Student: The target is large ribosomal subunit protein bL17, and the site mixes nonpolar patches with exposed backbone and basic side chains. How does a nanobody cover the greasy parts while satisfying the polar groups it takes away from water?

The target sequence: MKHGKVHRKLNRTAEHRKAMFANMCAALIKHEQIVTTLPKAKELRPIVEKLVTLGKKGGLDKRRQAIAEMRDIEQVKKLFDVLAPRYKDRNGGYTRIIKAGFRYGDNAAMAVIEFVDRDEDAKGRDSGPTQDNSEAEAA

The starting nanobody: QLQLVESGGGLVQAGGSLRLSCTASGSFYAIGWFRQGPGKEREFVAYIDIRNGKTYYADSVKGRFTISRDNAKNTLYLQMNSLKSEDTAVYYCAAIIEGPYYFKIVWGKGTRVTVSS

Folding the sequences together gives this model.
């Protein structure tokens, strides 16, 4: 008997968790490096690497599928036009996780997740002087 | 924009000491040090939570390194004592900015520390 992925730790809703990972995928594609808890980084990695594989396959069907997953048209464009070409000759392993060892507030281990061969200027361009995090508080 | 400027790196004999500095201004949740040795992945060294002042250290540096901050000068320090050859690395200052689903990290450009035997 085969089991699919089964997680019994869902608390709020599957929809809230899905939205969280969609936002994290978009952020990782945009900045090419983010920080989160180690369990979330490990769960995010296969999700974002599947999206890179979609981008490598290309075509309108794959773009629509990526939009449905991420719900961020701007970052789907970057995924297909920038990241997918960057990794065209790599078979998986597009990201890596660096352990940070601690977290504020709930004692979960922190981790950096980033694209291999990332554009180090991506977060500089996109992390400009916008200091108001009201969008970040909406969830 | 938050910018981080490290200084204090250099060459030192095993058993010696160095103090690294990082000038950082702006709003962040926490600030600390990572390092990357030759042929190794970048790893955590030490960290201060700005809200409560608690410090955290990697096991490999506990008892030898002390992290501290001068709030008036917006400067983070890493006092490194009893240095070993294994401590040879580029040391990066890093600031953590909180978001609702993830954190952003801002890195300095790094300062090289070489510990000779």
């Amino acid at each position: 008997m085969k089991h699919g992925k089964v997680h019994r730790k869902l608390n709020r809703t599957a929809e809230h968790r899905k939205a969280m990972f969609a936002n994290m995928c978009a952020a990782l594609i945009k900045h090419e490096q983010i920080v989160t808890t180690l369990p979330k980084a490990k769960e995010l990695r296969p999700i974002v690497e599947k999206l890179v594989t979609l981008g490598k396959k290309g075509g309108l069907d794959k773009r629509r599928q990526a939009i449905a997953e991420m719900r961020d048209i701007e970052q789907v464009k970057k995924l297909f036009d920038v990241l997918a070409p960057r990794y065209k000759d790599r078979n998986g392993g597009y990201t890596r996780i660096i352990k940070a060892g601690f977290r504020y507030g709930d004692n979960a281990a922190m981790a950096v997740i980033e694209f291999v061969d990332r554009d180090e200027d991506a977060k500089g361009r996109d992390s400009g002087p916008t200091q108001d995090n009201s969008e970040a508080e909406a969830a | 924009q938050l910018q981080l400027v490290e200084s204090g790196g250099g060459l030192v004999q095993a058993g010696g000491s160095l103090r690294l500095s990082c000038t950082a201004s702006g709003s962040f949740y926490a600030i600390g040090w990572f390092r990357q040795g030759p042929g190794k992945e970048r790893e955590f060294v030490a960290y201060i939570d700005i809200r409560n002042g608690k410090t955290y250290y990697a096991d490999s540096v506990k008892g030898r390194f002390t992290i501290s901050r001068d709030n008036a000068k917006n400067t983070l320090y890493l006092q490194m004592n009893s240095l070993k050859s294994e401590d040879t690395a580029v040391y990066y200052c890093a600031a953590i900015i909180e978001g609702p689903y993830y954190f952003k990290i801002v890195w300095g450009k790094g300062t090289r520390v070489t510990v000779s035997s």

Tutor: We can weigh that one replacement at a time, each against the incumbent, the best design so far. All structures and binding effects here come from computed models of the complex, not from measurement. Numbering runs sequentially along each chain, with no antibody scheme.

Student: The first round is F103I, in CDR3. Binder Phe103 makes a backbone hydrogen bond with target Val35 and rests against Val35, Tyr104 and Met110. Is the prediction better, worse or a tie?

Tutor: Far worse, so the starting design stays. The variant has no reliable placement on the target, leaving no contacts to interpret. Possibly a short, branched side chain cannot fill the space of an aromatic ring.

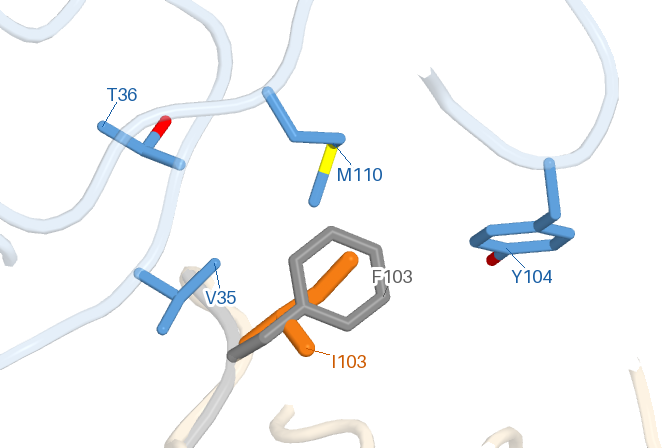
F103I overlaid on the earlier pose, with the old side chain gray, the new one orange, and target Val35, Thr36, Tyr104 and Met110 blue. Throughout, dashed lines are the polar contacts of just the one model drawn; only those that persist from model to model count as bonds in the text.

Student: Binder Lys104 only grazes target His31. Does K104L weaken or strengthen the modelled grip?

Tutor: It strengthens it in the model, and the variant becomes the incumbent. The pose shifts and Leu104 settles against His31. Leucine probably gives that ring a nonpolar partner without bringing a charge along.

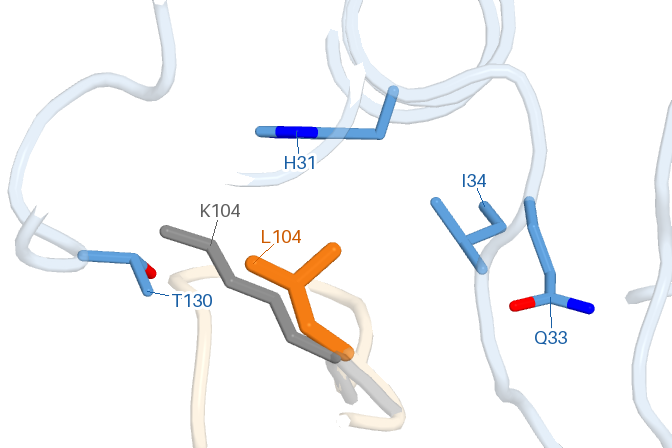
K104L beside target His31, Gln33, Ile34 and Thr130.

Student: Binder Asp49, in CDR2, has no consistent target contact. Would D49W hurt how the binder sticks?

Tutor: No, it is predicted to help, and it joins K104L in the incumbent. Trp49 hydrogen-bonds to the backbone of target Phe102 and lies against Arg103 and Tyr104. The binder shifts, trading some contacts with target Phe102 and Tyr104 for others with Ala100 and Tyr104. The large ring likely covers loop surface that aspartate cannot reach.

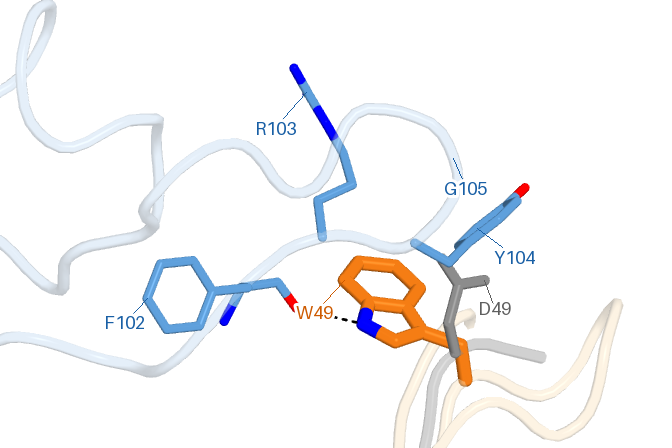
D49W beside target Phe102, Arg103, Tyr104 and Gly105.

Student: Also in CDR2, Asn52 leans on target Tyr104. Is the effect of N52A on affinity positive, negative or null?

Tutor: Essentially null, as predicted, so the incumbent stays. Ala52 still touches Tyr104, suggesting that this contact does not need the amide.

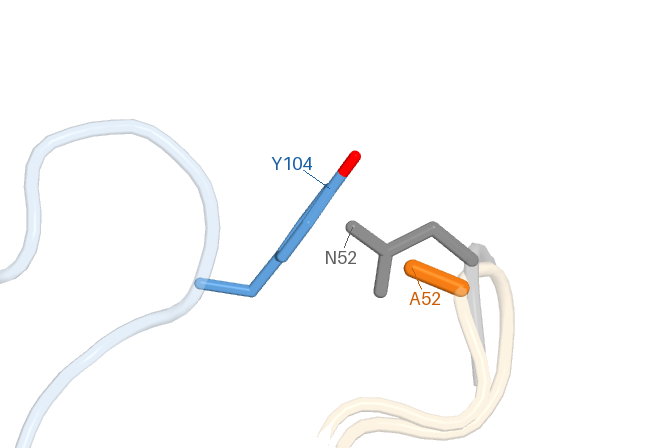
N52A beside target Tyr104.

Student: Binder Tyr47 hydrogen-bonds to the backbone of target Ala100 and Phe102, and covers Ala100 and Gly101. How would you tag Y47D: better, worse or tie?

Tutor: Worse, by prediction, so Tyr47 stays. Asp47 makes no lasting contact, and binder Phe34 also loses target Ala100. Aspartate is probably too short to reach that backbone.

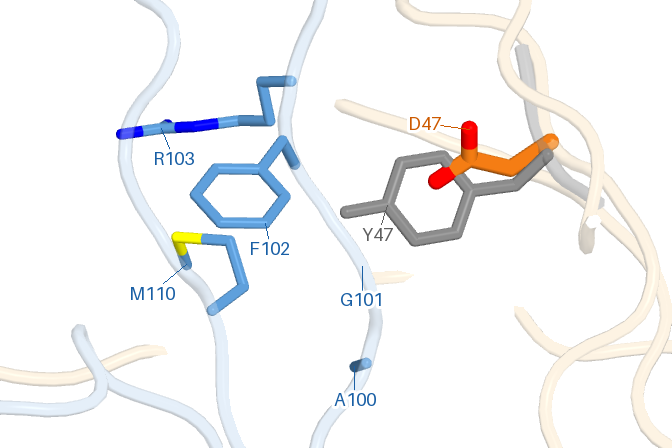
Y47D near target Ala100, Gly101, Phe102, Arg103 and Met110.

Student: Back to binder Asn52 and its contact with target Tyr104. Does N52F loosen or tighten the grip?

Tutor: Neither, the computed grip is about the same, and Asn52 remains. Phe52 meets the same tyrosine, so an extra ring apparently adds little.

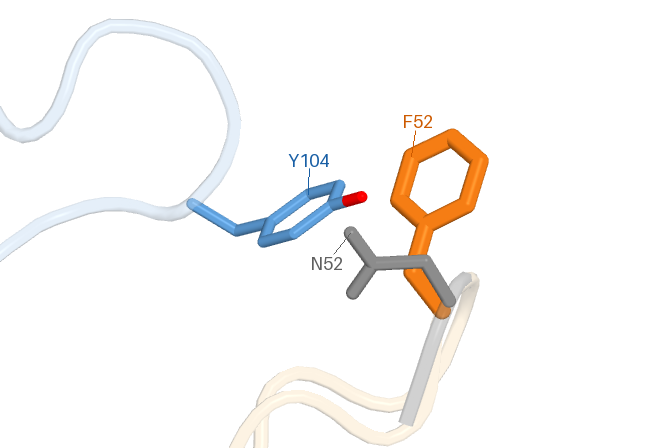
N52F beside target Tyr104.

Student: In CDR3, Ile105 sits against Gln33 and Val35 on a target strand. Would I105L hurt binding?

Tutor: Yes, it is predicted to hurt badly, so Ile105 stays. Leu105 keeps Val35 but exchanges Gln33 for target Val112. The two side chains are isomers, so the likely issue is shape: isoleucine branches closer to the backbone and may fit this strand more snugly.

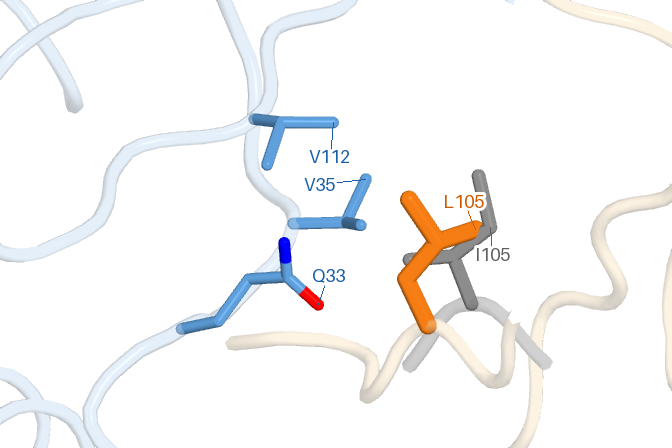
I105L among target Gln33, Val35 and Val112.

Student: Binder Tyr102 contacts target Ala27, on a helix, and Ile34, on a strand. Is Y102N positive, negative or null for affinity?

Tutor: Strongly negative in the prediction, and it is dropped. Asn102 only brushes target Ala27, Ile34 and Val35. The pose shifts, binder Tyr56 loses target Arg103, and binder Tyr101 loses target Met20. A small polar amide seems a poor cover for this nonpolar patch.

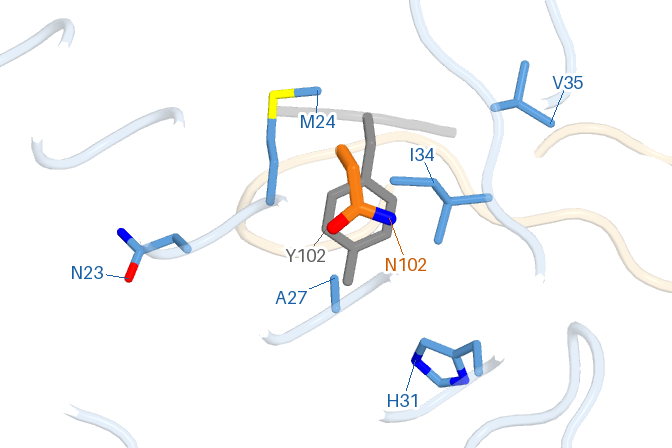
Y102N near target Ala27, His31, Ile34 and Val35.

Student: In the incumbent, Phe103 pairs its backbone with target Val35 and touches Val35 and Met110. Is F103Y better, worse or a tie?

Tutor: Better, as modelled, and it is carried forward with K104L and D49W. Tyr103 keeps those contacts and adds a hydrogen bond to target Arg103. Unlike isoleucine, it preserves the ring, and its hydroxyl probably supplies the gain.

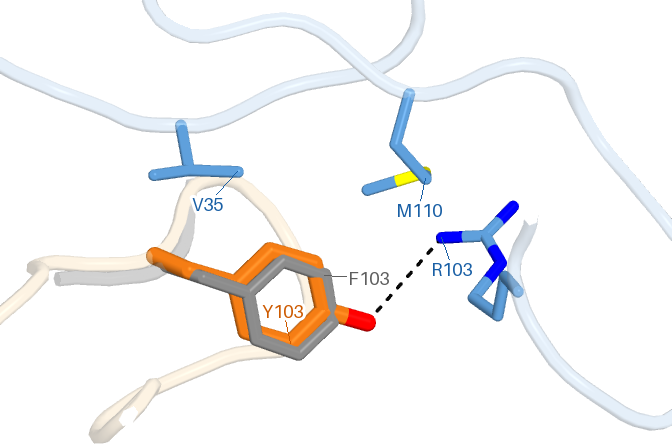
F103Y among target Val35, Arg103 and Met110.

Student: Binder Tyr56 lies along target Phe102, Arg103 and Tyr104, hydrogen-bonding to Asn107 and the Arg103 backbone. Does Y56V weaken or strengthen the hold?

Tutor: It weakens the predicted hold, so Tyr56 stays. Val56 merely skims target Gly101 and Phe102. Binder Arg51 loses target Tyr104, though binder Leu104 picks up target Gly128. Valine presumably lacks both the reach and the hydroxyl to engage this loop.

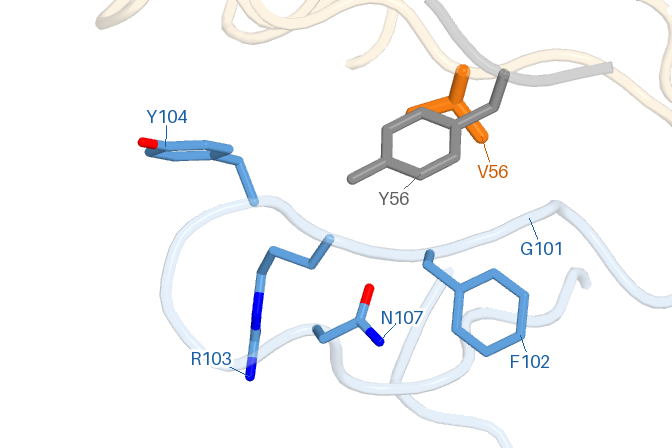
Y56V near target Gly101, Phe102, Arg103, Tyr104 and Asn107.

Student: This round again replaces binder Asn52, which touches target Tyr104. Would N52S hurt?

Tutor: No, little effect is expected, and the incumbent stands. Ser52 keeps the contact. Elsewhere, binder Ile50 gains target Glu135, binder Arg51 leaves target Tyr104, and binder Glu41 loses its salt bridge to target Arg96. Position 52 seems indifferent to small, polar or aromatic side chains.

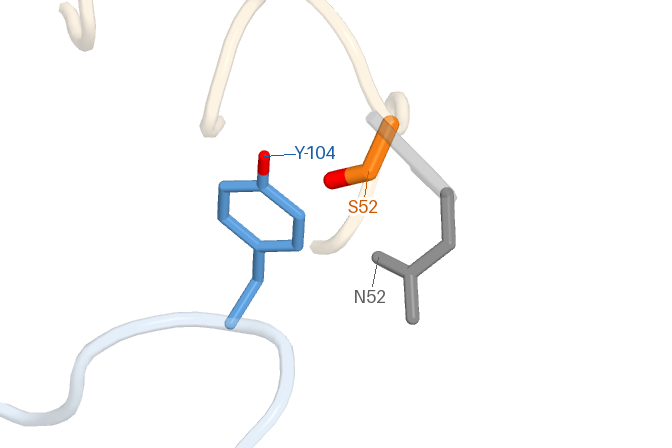
N52S beside target Tyr104.

Student: Binder Val106 scarcely reaches target Lys123. Is the effect of V106D positive, negative or null?

Tutor: About null for predicted affinity, so Val106 remains. Asp106 finds no stable partner, while binder Tyr101 gains target Met24. There seems to be little contact to lose here, and a nearby lysine does not guarantee a salt bridge.

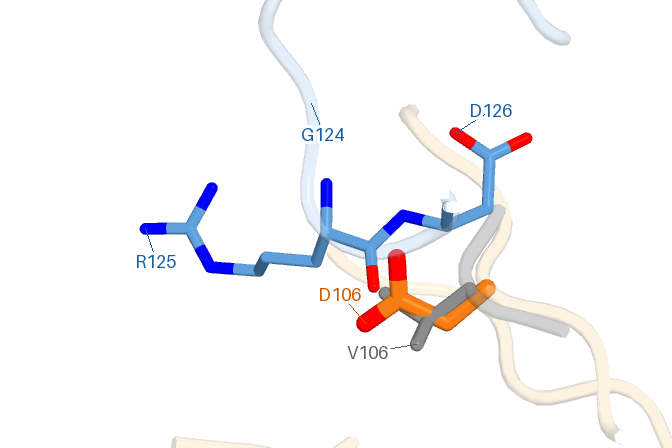
V106D near target Gly124, Arg125 and Asp126.

Student: Binder Tyr101 makes only glancing contact with target Thr36. Which tag fits Y101W: better, worse or tie?

Tutor: A predicted tie, so it is not kept. In a shifted pose, Trp101 meets target His16, Met20, Asn23 and Met24, but the salt bridge from binder Glu41 to target Arg96 disappears. Gains and losses may cancel, though the contacts alone do not settle it.

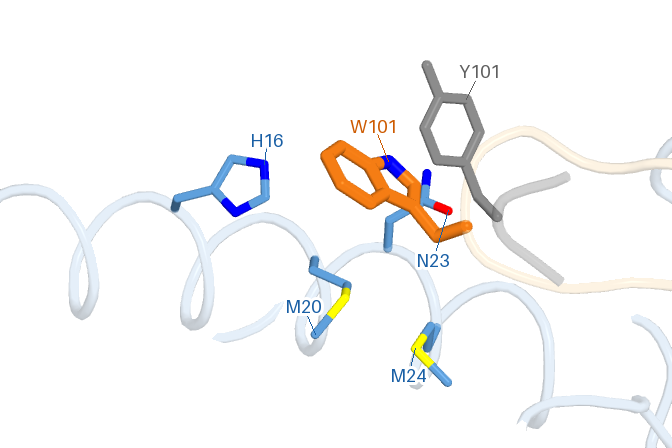
Y101W beside target His16, Met20, Asn23 and Met24.

Student: Binder Trp49 now spans target Phe102, Arg103 and Tyr104 and hydrogen-bonds to the Phe102 backbone. Does W49Q weaken or strengthen the grip?

Tutor: It greatly weakens the computed grip, so Trp49 stays. Gln49 touches Arg103 and bonds to the backbone of both Phe102 and Tyr104, but no longer packs against those two. The pose shifts: binder Tyr29 gains target Arg103, binder Tyr56 loses it, and binder Ile105 loses its backbone bond to target Lys123. An extra hydrogen bond apparently cannot replace the broad ring.

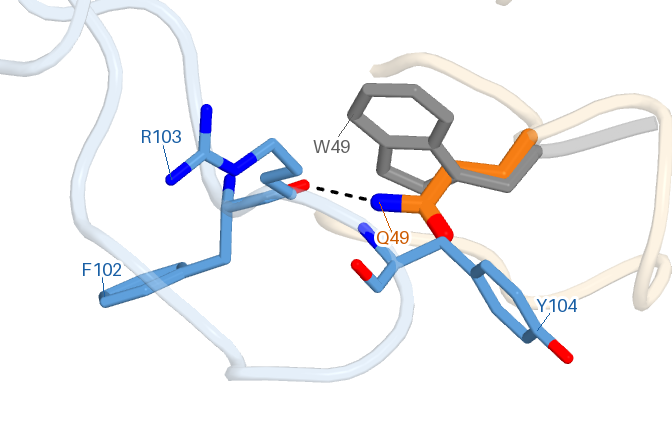
W49Q beside target Phe102, Arg103 and Tyr104.

Student: Binder Leu104 rests against target His31 and Lys123. Would L104T hurt binding?

Tutor: Yes, it is predicted to hurt, so Leu104 stays. Thr104 keeps His31 but loses Lys123 as the pose shifts, while binder Tyr101 gains target Met24. With lysine also faring worse than leucine, this spot seems to prefer uncharged, nonpolar bulk.

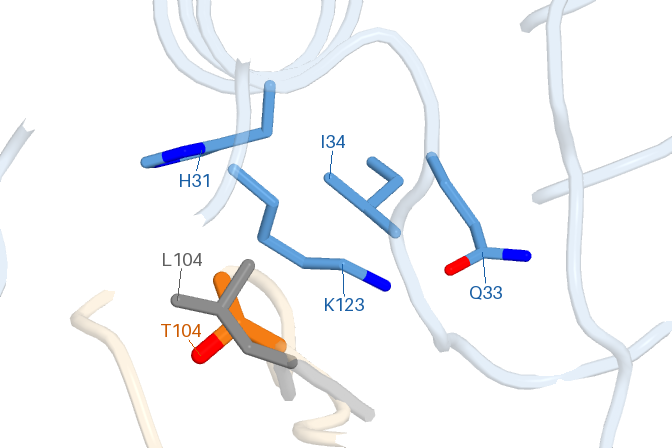
L104T near target His31, Gln33, Ile34 and Lys123.

Student: Which design comes out best overall?

Tutor: The one carrying D49W+F103Y+K104L. It is predicted to be far better than the start, although confidence in its modelled interface is only moderate.

Its sequence: QLQLVESGGGLVQAGGSLRLSCTASGSFYAIGWFRQGPGKEREFVAYIWIRNGKTYYADSVKGRFTISRDNAKNTLYLQMNSLKSEDTAVYYCAAIIEGPYYYLIVWGKGTRVTVSS

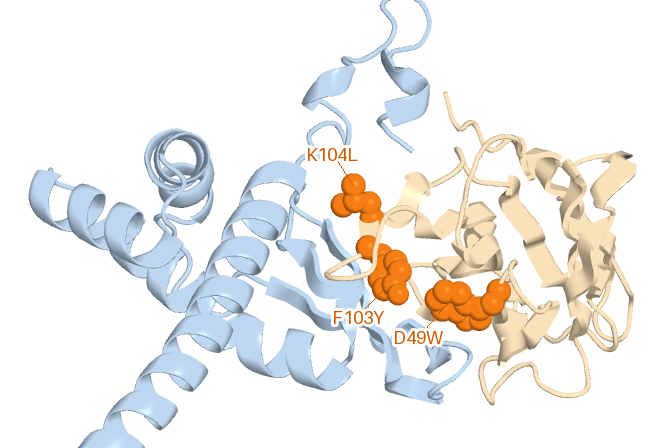
The whole final complex, with the target pale blue, the binder pale orange and the side chains of D49W+F103Y+K104L as orange spheres.

Student: So what does this target want from a binder?

Tutor: The predictions favor two contact regions. Along target Ala100 to Tyr104, they favor large aromatics that can also hydrogen-bond to exposed backbone: binder Tyr47, Trp49 and Tyr56.

At target Gln33 to Val35 and the neighboring helix, they favor a closely fitted CDR3. That means a ring at binder position 102 over target Ala27 and Ile34, leucine at 104 against target His31, and isoleucine at 105 across target Gln33 and Val35. Binder Tyr103 links the regions, pairing with the backbone of target Val35 and bonding to target Arg103.

They disfavor trading those aromatics for smaller side chains, putting lysine or threonine at binder position 104, or even swapping in leucine at 105. Binder positions 52, 101 and 106 tolerate the replacements tried, but show no predicted gain from them.